The target is ribosome maturation factor RimM from Nitrospirota, a protein that helps the small ribosomal subunit mature; the chain used here may be one domain of it.

Target sequence: MSVAYVEVGRLLKPHGLKGEIKAVLDMAFSDMETFFIERAGTVEPVRVNSIRDGTNSLIVQLSGIETPERAQEYAGALIKIDENDLPVLSEGHYYHHEIIGLEVITTTGERVGIVTDILDVKSNDVYVVEGGDGKEHLIPAIADVIKEINIKEGTITIEVMEGLLQG

The starting design is a 78-residue minibinder, four helices joined by loops. How does it sit on the target? The model cannot place it with any confidence, so there are no starting contacts to describe.

Starting design: SSKDILQDLLILFILIMLRKENPKIKSKDLKDKAEKLAKEFMKEYSEEETKKKMHEIFGISEEDIDSYIKEMEKRRKQ

Folding the sequences together gives this model.
């Protein structure tokens, strides 16, 4: 029976001496007990001991990875979840992997740019949108701003509020 | 608390303002700066004064601020 996996993050580099690893990961997964780690073309389940905030990334401790040498073997690996185990999100919330790469347009059809990153401001995310002019626009993910997210079409429609966009 | 949520909203609007003033600084560095500024601001001003200042500086109405706070409080109670 095949299992469909959804990419939800990436392991970066080792952190510290006890086998912790920096990670890019949506906070929706902070309570997951198991990840599927893809490296070198294979996918393996790995139990999660802890996930905590670091300076510029999350820091994960995975079962059986207790040294920096072992942690280095996982550098660059993809973090995946069984499709059937994805947490149910409340209305209007999306996984970060669903948002990165979407094109942001205004309700009047003007193109703003592409989502390249998401900032976690505790109560709300902020989408970092890089425009064709090279400027970064910071778009708060609140209902008055975000009018539609259309994953299939690859777009986010926003209403321009005074002070949100430059240029 | 409602104060914590208001602080998060203030961080959001300061972050947007700082991006306009600092187009080339990395967004994560702006976030750290916005968090520090919001915390210091709310040490000096009451919640009510903060809402009025946010209206004056960012143009967001106090009614919209209150609506956002109520919605965020509901999401925290799950």
């Amino acid at each position: 029976m095949s299992v469909a996996y959804v990419e939800v993050g990436r392991l970066l580099k080792p952190h510290g001496l006890k086998g912790e690893i920096k990670a890019v990961l949506d906070m929706a997964f902070s309570d997951m007990e198991t990840f599927f780690i893809e490296r070198a073309g294979t996918v393996e389940p790995v139990r999660v001991n802890s996930i905590r905030d670091g300076t510029n990334s999350l820091i994960v401790q995975l079962s059986g990875i207790e040294t920096p040498e072992r942690a280095q073997e996982y550098a660059g690996a993809l973090i995946k979840i069984d499709e059937n185990d994805l947490p149910v999100l409340s209305e209007g919330h999306y996984y970060h992997h669903e948002i990165i790469g979407l094109e942001v347009i205004t309700t009047t059809g003007e193109r703003v740019g592409i989502v390249t990153d998401i900032l976690d401001v505790k109560s709300n995310d902020v989408y970092v949108v890089e425009g064709g002019d090279g400027k970064e626009h910071l778009i708060p993910a609140i209902a008055d701003v975000i009018k539609e997210i259309n994953i299939k079409e690859g777009t986010i429609t926003i209403e321009v509020m005074e002070g949100l966009l430059q240029g | 608390s409602s104060k914590d949520i208001l602080q998060d909203l203030l961080i959001l609007f300061i972050l947007i303002m700082l991006r306009k003033e600092n187009p080339k600084i990395k967004s994560k560095d702006l976030k750290d700066k916005a968090e520090k500024l919001a915390k210091e601001f709310m040490k000096e001003y009451s919640e009510e004064e903060t809402k009025k200042k946010m209206h004056e500086i960012f143009g967001i109405s106090e009614e919209d601020i209150d609506s956002y706070i109520k919605e965020m409080e509901k999401r925290r109670k799950q």

Nothing here was measured: the structures are predicted, and each effect comes from comparing how a prediction model scores the interface before and after a change. Each trial alters the current lead, the best design so far.

What happens with Met72Leu, on helix 4? The substitution is computed to be favorable, a clear gain, and becomes the current lead. The binder now has a defined predicted position, with Leu72 against the target's Ser123 and Asn124. With no reliable starting position to compare, the contacts cannot explain the gain.

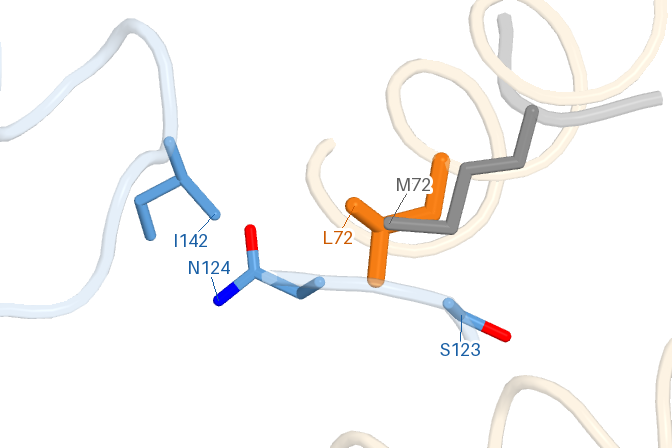
Met72Leu, with the old side chain in gray, the new one in orange and the target's Ser123, Asn124 and Ile142 in blue. The close-ups each come from a single predicted structure, whose polar contacts are dashed; some don't hold up in repeat predictions, and the text doesn't count them.

What if four positions change together: Ser27His + Lys31Gly on helix 2 and Glu71Trp + Arg76Leu on helix 4? The combination is predicted to be severely damaging, and the current lead stays. Before, Ser27 touched the target's Leu119 and hydrogen-bonded to Glu136, Lys31 held the backbone of Asp120, Glu71 held the backbone of Ala143, and Arg76 hydrogen-bonded to Ser123. Afterward the model finds no reliable placement. Three of the four substitutions give up a charge, which may contribute, but no single one can be blamed.

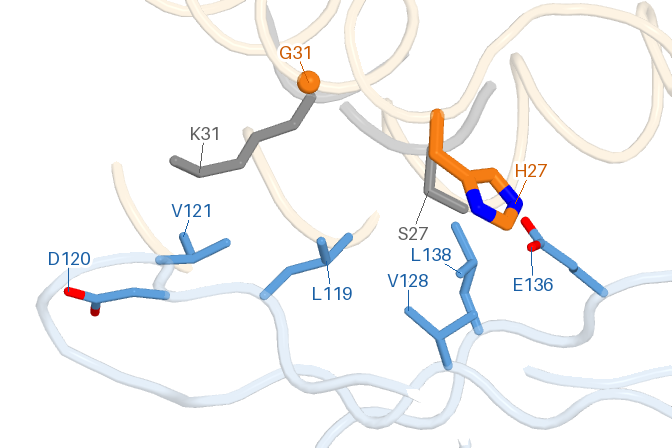
Ser27His and Lys31Gly, laid onto the earlier design's pose, near the target's Leu119, Asp120, Val121, Val128, Glu136 and Leu138.

Can helix 1 take a larger, more polar side chain through Ile16Tyr? By the model, this variant is less likely to bind, and it is not kept. Ile16 rests on the target's Pro140 and Leu164; Tyr16 turns up against Leu165 and Gln166 instead, hydrogen-bonding to the backbone of Gln166. Elsewhere, the binder's Tyr68 gains Met161 but loses its hydrogen bond to Asp144. Tyrosine's extra bulk probably suits this greasy spot poorly.

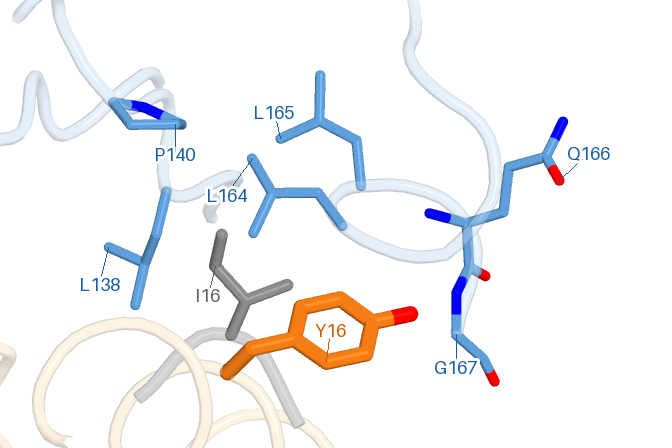
Ile16Tyr beside the target's Leu138, Pro140, Leu164, Leu165, Gln166 and Gly167.

Does it matter which isomer sits at position 12 of helix 1, as in Leu12Ile? It is predicted to be strongly advantageous, and the isoleucine is carried forward. Leu12 met only the target's Pro140, while Ile12 meets Val121, Val126 and Pro140. The two side chains are equally greasy and equally large, so the difference likely lies in shape. Nearby, the binder's Arg19 also gains contact with Glu136.

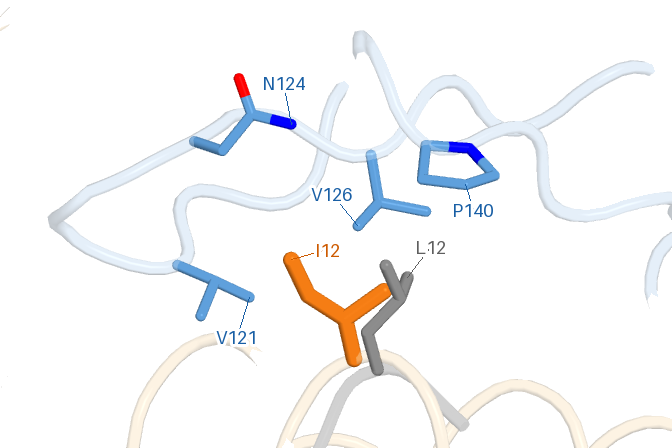
Leu12Ile beside the target's Val121, Asn124, Val126 and Pro140.

How does helix 2 respond to Lys31Pro? The substitution is computed to be unfavorable, so Lys31 stays. The lysine hydrogen-bonds to the backbone of the target's Asp120; Pro31 manages only a faint contact with Leu119. Proline's side chain cannot form a hydrogen bond, which probably explains part of the loss. A new salt bridge between the binder's Glu35 and the target's Lys122 does not make up for it.

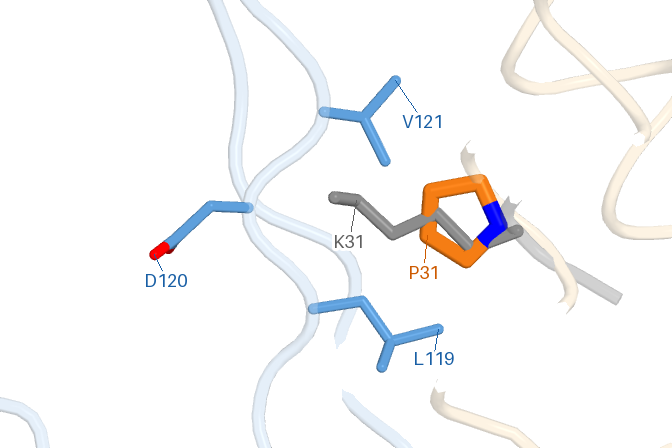
Lys31Pro beside the target's Leu119, Asp120 and Val121.

Would an aromatic residue at the binder's last position, Gln78Phe, find something to hold? It is predicted to be tolerated, with essentially no change, and the current lead stays. Gln78 had no lasting contact. Phe78 reaches the target's Leu25, Asp26, Met27 and Leu58, and its backbone pairs with that of Ser57. Meanwhile, Lys20 loses its hydrogen bond to the backbone of Gln166, and Ser27 loses Val128. Gains and losses may roughly cancel.

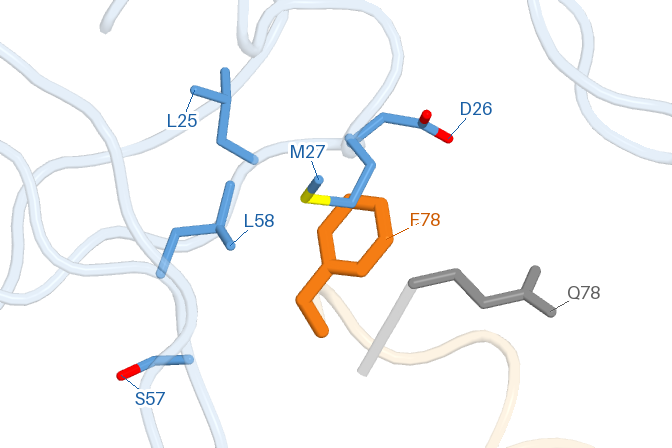
Gln78Phe, with the old binder laid onto the new pose, near the target's Leu25, Asp26, Met27, Ser57 and Leu58.

What do Asp8Ala + Leu15Phe on helix 1 and Leu72Ala + Arg76Tyr on helix 4 do together? The set is far less likely to bind, by the model, and is dropped. Asp8 had hydrogen bonds to both the side chain and backbone of the target's Ser123, Leu15 lay on Leu138, and Leu72 covered Ser123 and Asn124; Arg76 had no steady contact. All reliable placement disappears. Alanine cannot replace the aspartate's hydrogen bonds, a likely contributor, though the trial does not separate the four.

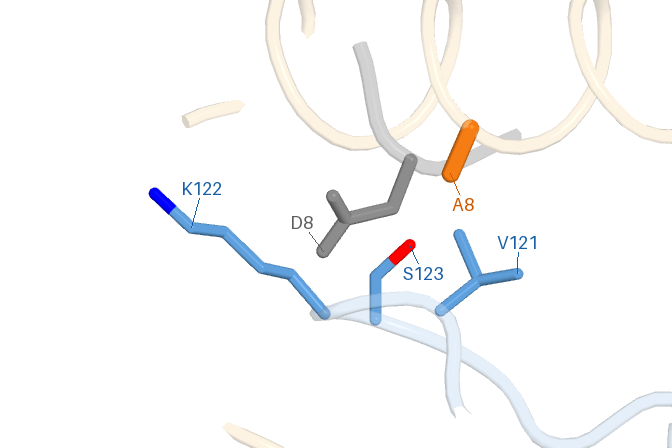
Asp8Ala beside the target's Val121, Lys122 and Ser123.

Is a lysine needed near the end of helix 1, or will Lys20Tyr do? The substitution is predicted to be tolerated, leaving the outcome about level and the current lead in place. Lys20's hydrogen bond to the backbone of the target's Gln166 gives way to side-chain packing by Tyr20 against the same residue. Ile12 loses Pro140. An aromatic ring may simply be an adequate substitute here.

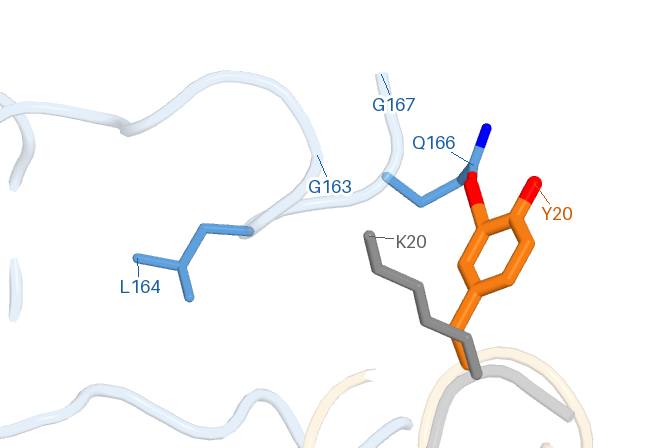
Lys20Tyr beside the target's Gly163, Leu164, Gln166 and Gly167.

How much rides on one arginine of helix 4, tested by Arg75Ala? The change is computed to be strongly unfavorable, and Arg75 remains. It hydrogen-bonds to the target's Asn124 and to the backbone of Ala141, whereas Ala75 has no steady contact. Alanine is too short and nonpolar to replace those bonds, the likeliest reason for the drop. A new hydrogen bond from Ser67 to Asp144 does not rescue the design.

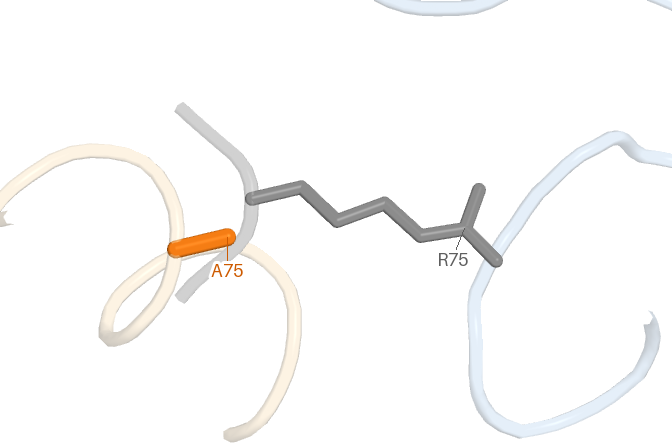
Arg75Ala, with the old binder laid onto the new pose and no target residue close enough to be drawn.

What about Asp8Ala + Phe13Tyr on helix 1, Lys26Leu in the following loop and Tyr68Met on helix 4? Together they are predicted to be severely damaging, and the current lead stands. Asp8 held Ser123, Phe13 covered the target's Leu164, Lys26 only grazed Glu136, and Tyr68 lay on Ile142 and hydrogen-bonded to Asp144. The variant has no reliable placement. Losing the polar groups of Asp8 and Tyr68 may hurt, but their shares cannot be separated.

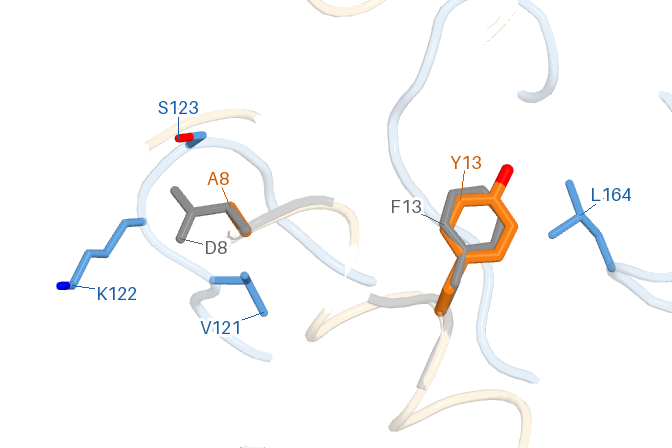
Asp8Ala and Phe13Tyr, laid onto the earlier design's pose, near the target's Val121, Lys122, Ser123 and Leu164.

Can the interface absorb Ile11Glu + Ile12Asn on helix 1 with Tyr68Arg + Leu72Phe on helix 4? By the model, the result is much less likely to bind, and it is not adopted. The binder shifts. Glu11 still touches the target's Val121; Asn12 gains a hydrogen bond to Asn124 but loses Val126; Arg68 trades the bond to Asp144 for one to the backbone of Ala141; Phe72 keeps Ser123 but not Asn124. Placing polar groups among valines is a plausible cost, though four changes are mixed here.

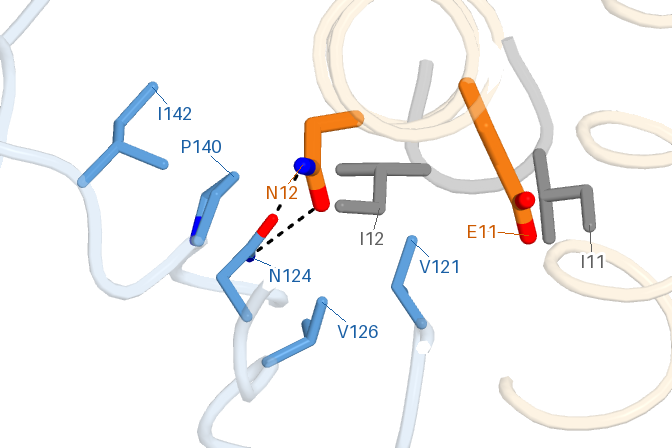
Ile11Glu and Ile12Asn beside the target's Val121, Asn124, Val126, Pro140 and Ile142.

What follows from Arg19Lys on helix 1, Ile57Met on helix 3 and Ser67Arg + Arg75Lys on helix 4? The combination is computed to be favorable, a clear gain, and all four substitutions join the current lead. Lys19 keeps the salt bridge to the target's Glu136, and position 57 has no steady contact either way. Arg67 forms a new salt bridge with Asp144. Lys75 keeps the hydrogen bond to the backbone of Ala141 but gives up Asn124. The added pair of opposite charges may help, but the credit belongs to the set.

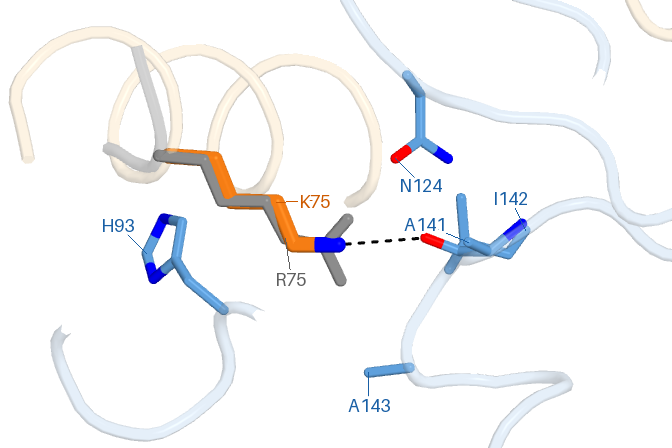
Arg75Lys beside the target's His93, Asn124, Ala141, Ile142 and Ala143.

Does the design hold up with Leu15Glu on helix 1, Lys31Leu on helix 2 and Glu71Leu + Lys75Met on helix 4? The set is predicted to be severely damaging and is left behind. Leu15 sat on the target's Leu138, while Lys31, Glu71 and Lys75 hydrogen-bonded to the backbones of Asp120, Ala143 and Ala141. The model no longer places the binder reliably. The set puts a charge on a greasy contact and removes three polar ones, a likely cause as a whole.

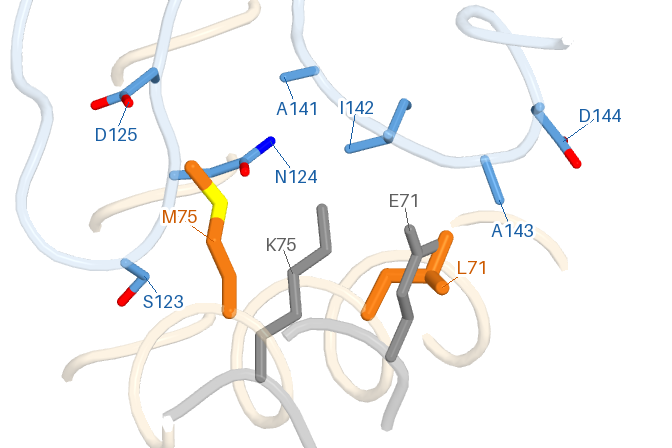
Glu71Leu and Lys75Met, laid onto the earlier design's pose, near the target's Ser123, Asn124, Asp125, Ala141, Ile142, Ala143 and Asp144.

Can a larger aromatic ring serve on helix 4, as in Tyr68Trp? It is predicted to be tolerated, with no real change, and Tyr68 stays. Trp68 keeps Ile142 and the hydrogen bond to the target's Asp144, and adds Met161. Against that, Ile16 and Lys20 lose their contacts with Leu164. The retained contacts probably account for the level result.

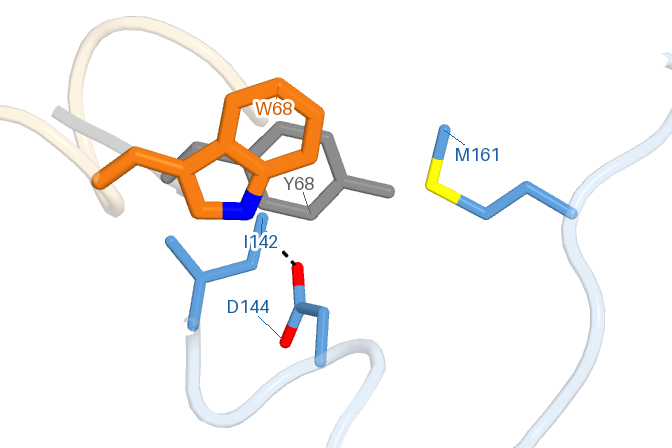
Tyr68Trp beside the target's Ile142, Asp144 and Met161.

What do Ile11Lys on helix 1, Lys28Met on helix 2, Ile60Gln in a loop and Glu71Lys on helix 4 bring? Together they are computed to be strongly unfavorable, so none is kept. Lys11 still touches the target's Val121, and Met28 lies on Leu119. Gln60 swaps packing on Leu164 for a hydrogen bond to the backbone of Glu162. Lys71 makes a salt bridge with Asp144 but abandons Ile142 and Ala143. Loss of greasy contact may matter, but the contacts do not single out a culprit.

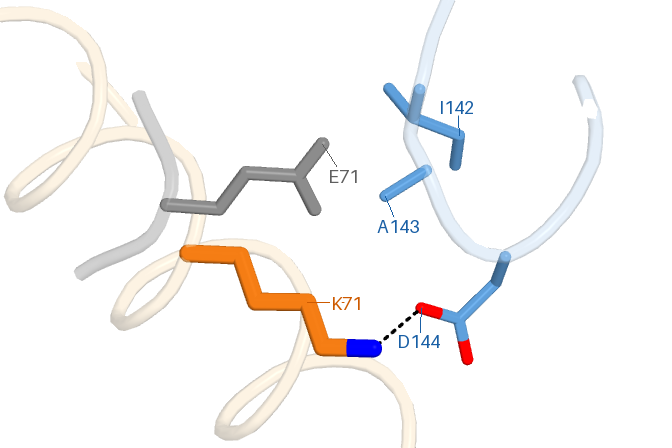
Glu71Lys beside the target's Ile142, Ala143 and Asp144.

What if the charge on helix 4 is reversed by Lys75Glu? The variant is less likely to bind, by the model, and Lys75 stays. The hydrogen bond to the backbone of the target's Ala141 vanishes, leaving Glu75 with a marginal contact to Ala143. Lys20 and Phe58 also let go of Leu164. A shorter, negative side chain probably cannot do the lysine's job here.

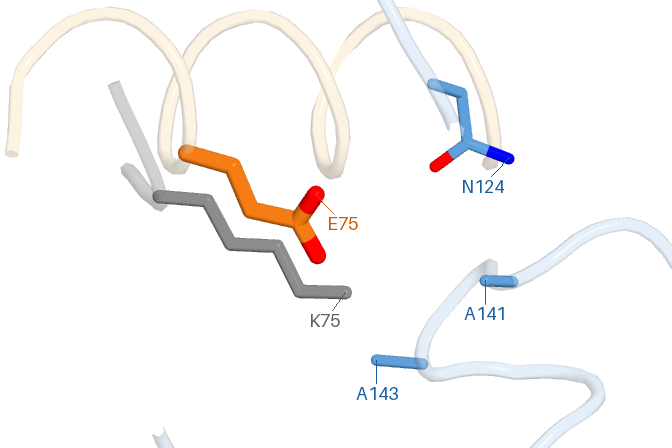
Lys75Glu beside the target's Asn124, Ala141 and Ala143.

And Phe13Thr + Leu15Arg on helix 1, Lys26Glu in the loop and Glu71Asp on helix 4? This combination is predicted to be severely damaging, and the current lead is unchanged. Phe13 covered the target's Leu164, Leu15 covered Leu138, Lys26 formed a salt bridge with Glu136, and Glu71 held the backbone of Ala143. No reliable placement survives. Glu26 would bring like charge toward Glu136, one plausible problem among four.

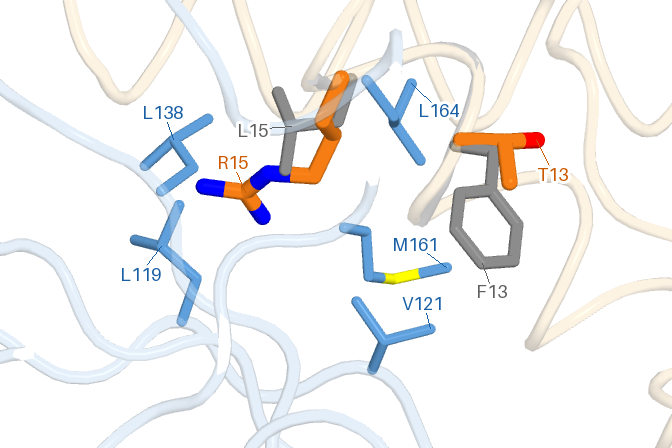
Phe13Thr and Leu15Arg, laid onto the earlier design's pose, near the target's Leu119, Val121, Leu138, Met161 and Leu164.

The best design overall is therefore the one carrying Leu12Ile, Arg19Lys, Ile57Met, Ser67Arg, Met72Leu and Arg75Lys, predicted to be far better than the start.

Final design: SSKDILQDLLIIFILIMLKKENPKIKSKDLKDKAEKLAKEFMKEYSEEETKKKMHEMFGISEEDIDRYIKELEKKRKQ

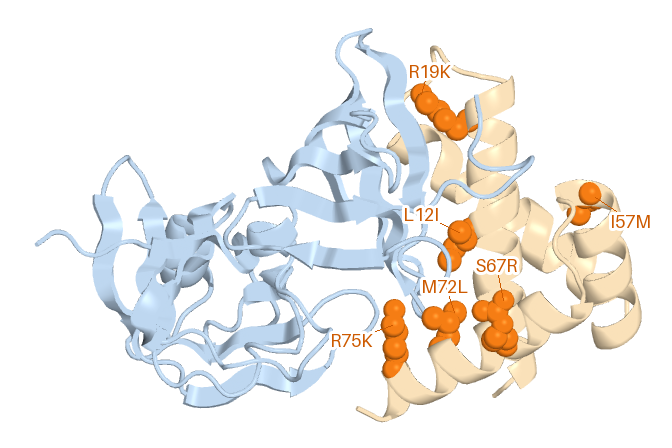
The whole final complex, with the target in pale blue, the binder in pale orange and the side chains that differ from the start as orange spheres.

What does this target want from a binder? The predictions favor a greasy face on helix 1. Ile12 and Ile16 have the clearest support, from single substitutions, set against the target's Val121, Val126, Leu138, Pro140 and Leu164. Phe13 and Leu15 fit the same pattern, but were changed only in combinations.

Around that face, polar side chains should meet specific partners. Position 75 wants a long, positive side chain that reaches the backbone of the target's Ala141: alanine and glutamate both fail there on their own. Lys31 does similar work at Asp120, and proline alone is worse. Asp8 at Ser123 and Glu71 at Ala143 look valuable too, though every test of them came with other changes. Positive residues at 19, 26 and 67 suit the target's acidic Glu136 and Asp144, again without isolated proof.

There is some freedom: tyrosine at 20, tryptophan at 68 and phenylalanine at 78 are each tolerated. What the predictions advise against is bulk at position 16, loss of the hydrogen-bonding side chains at 31 and 75, and, more tentatively, charged or polar groups within the greasy face of helix 1.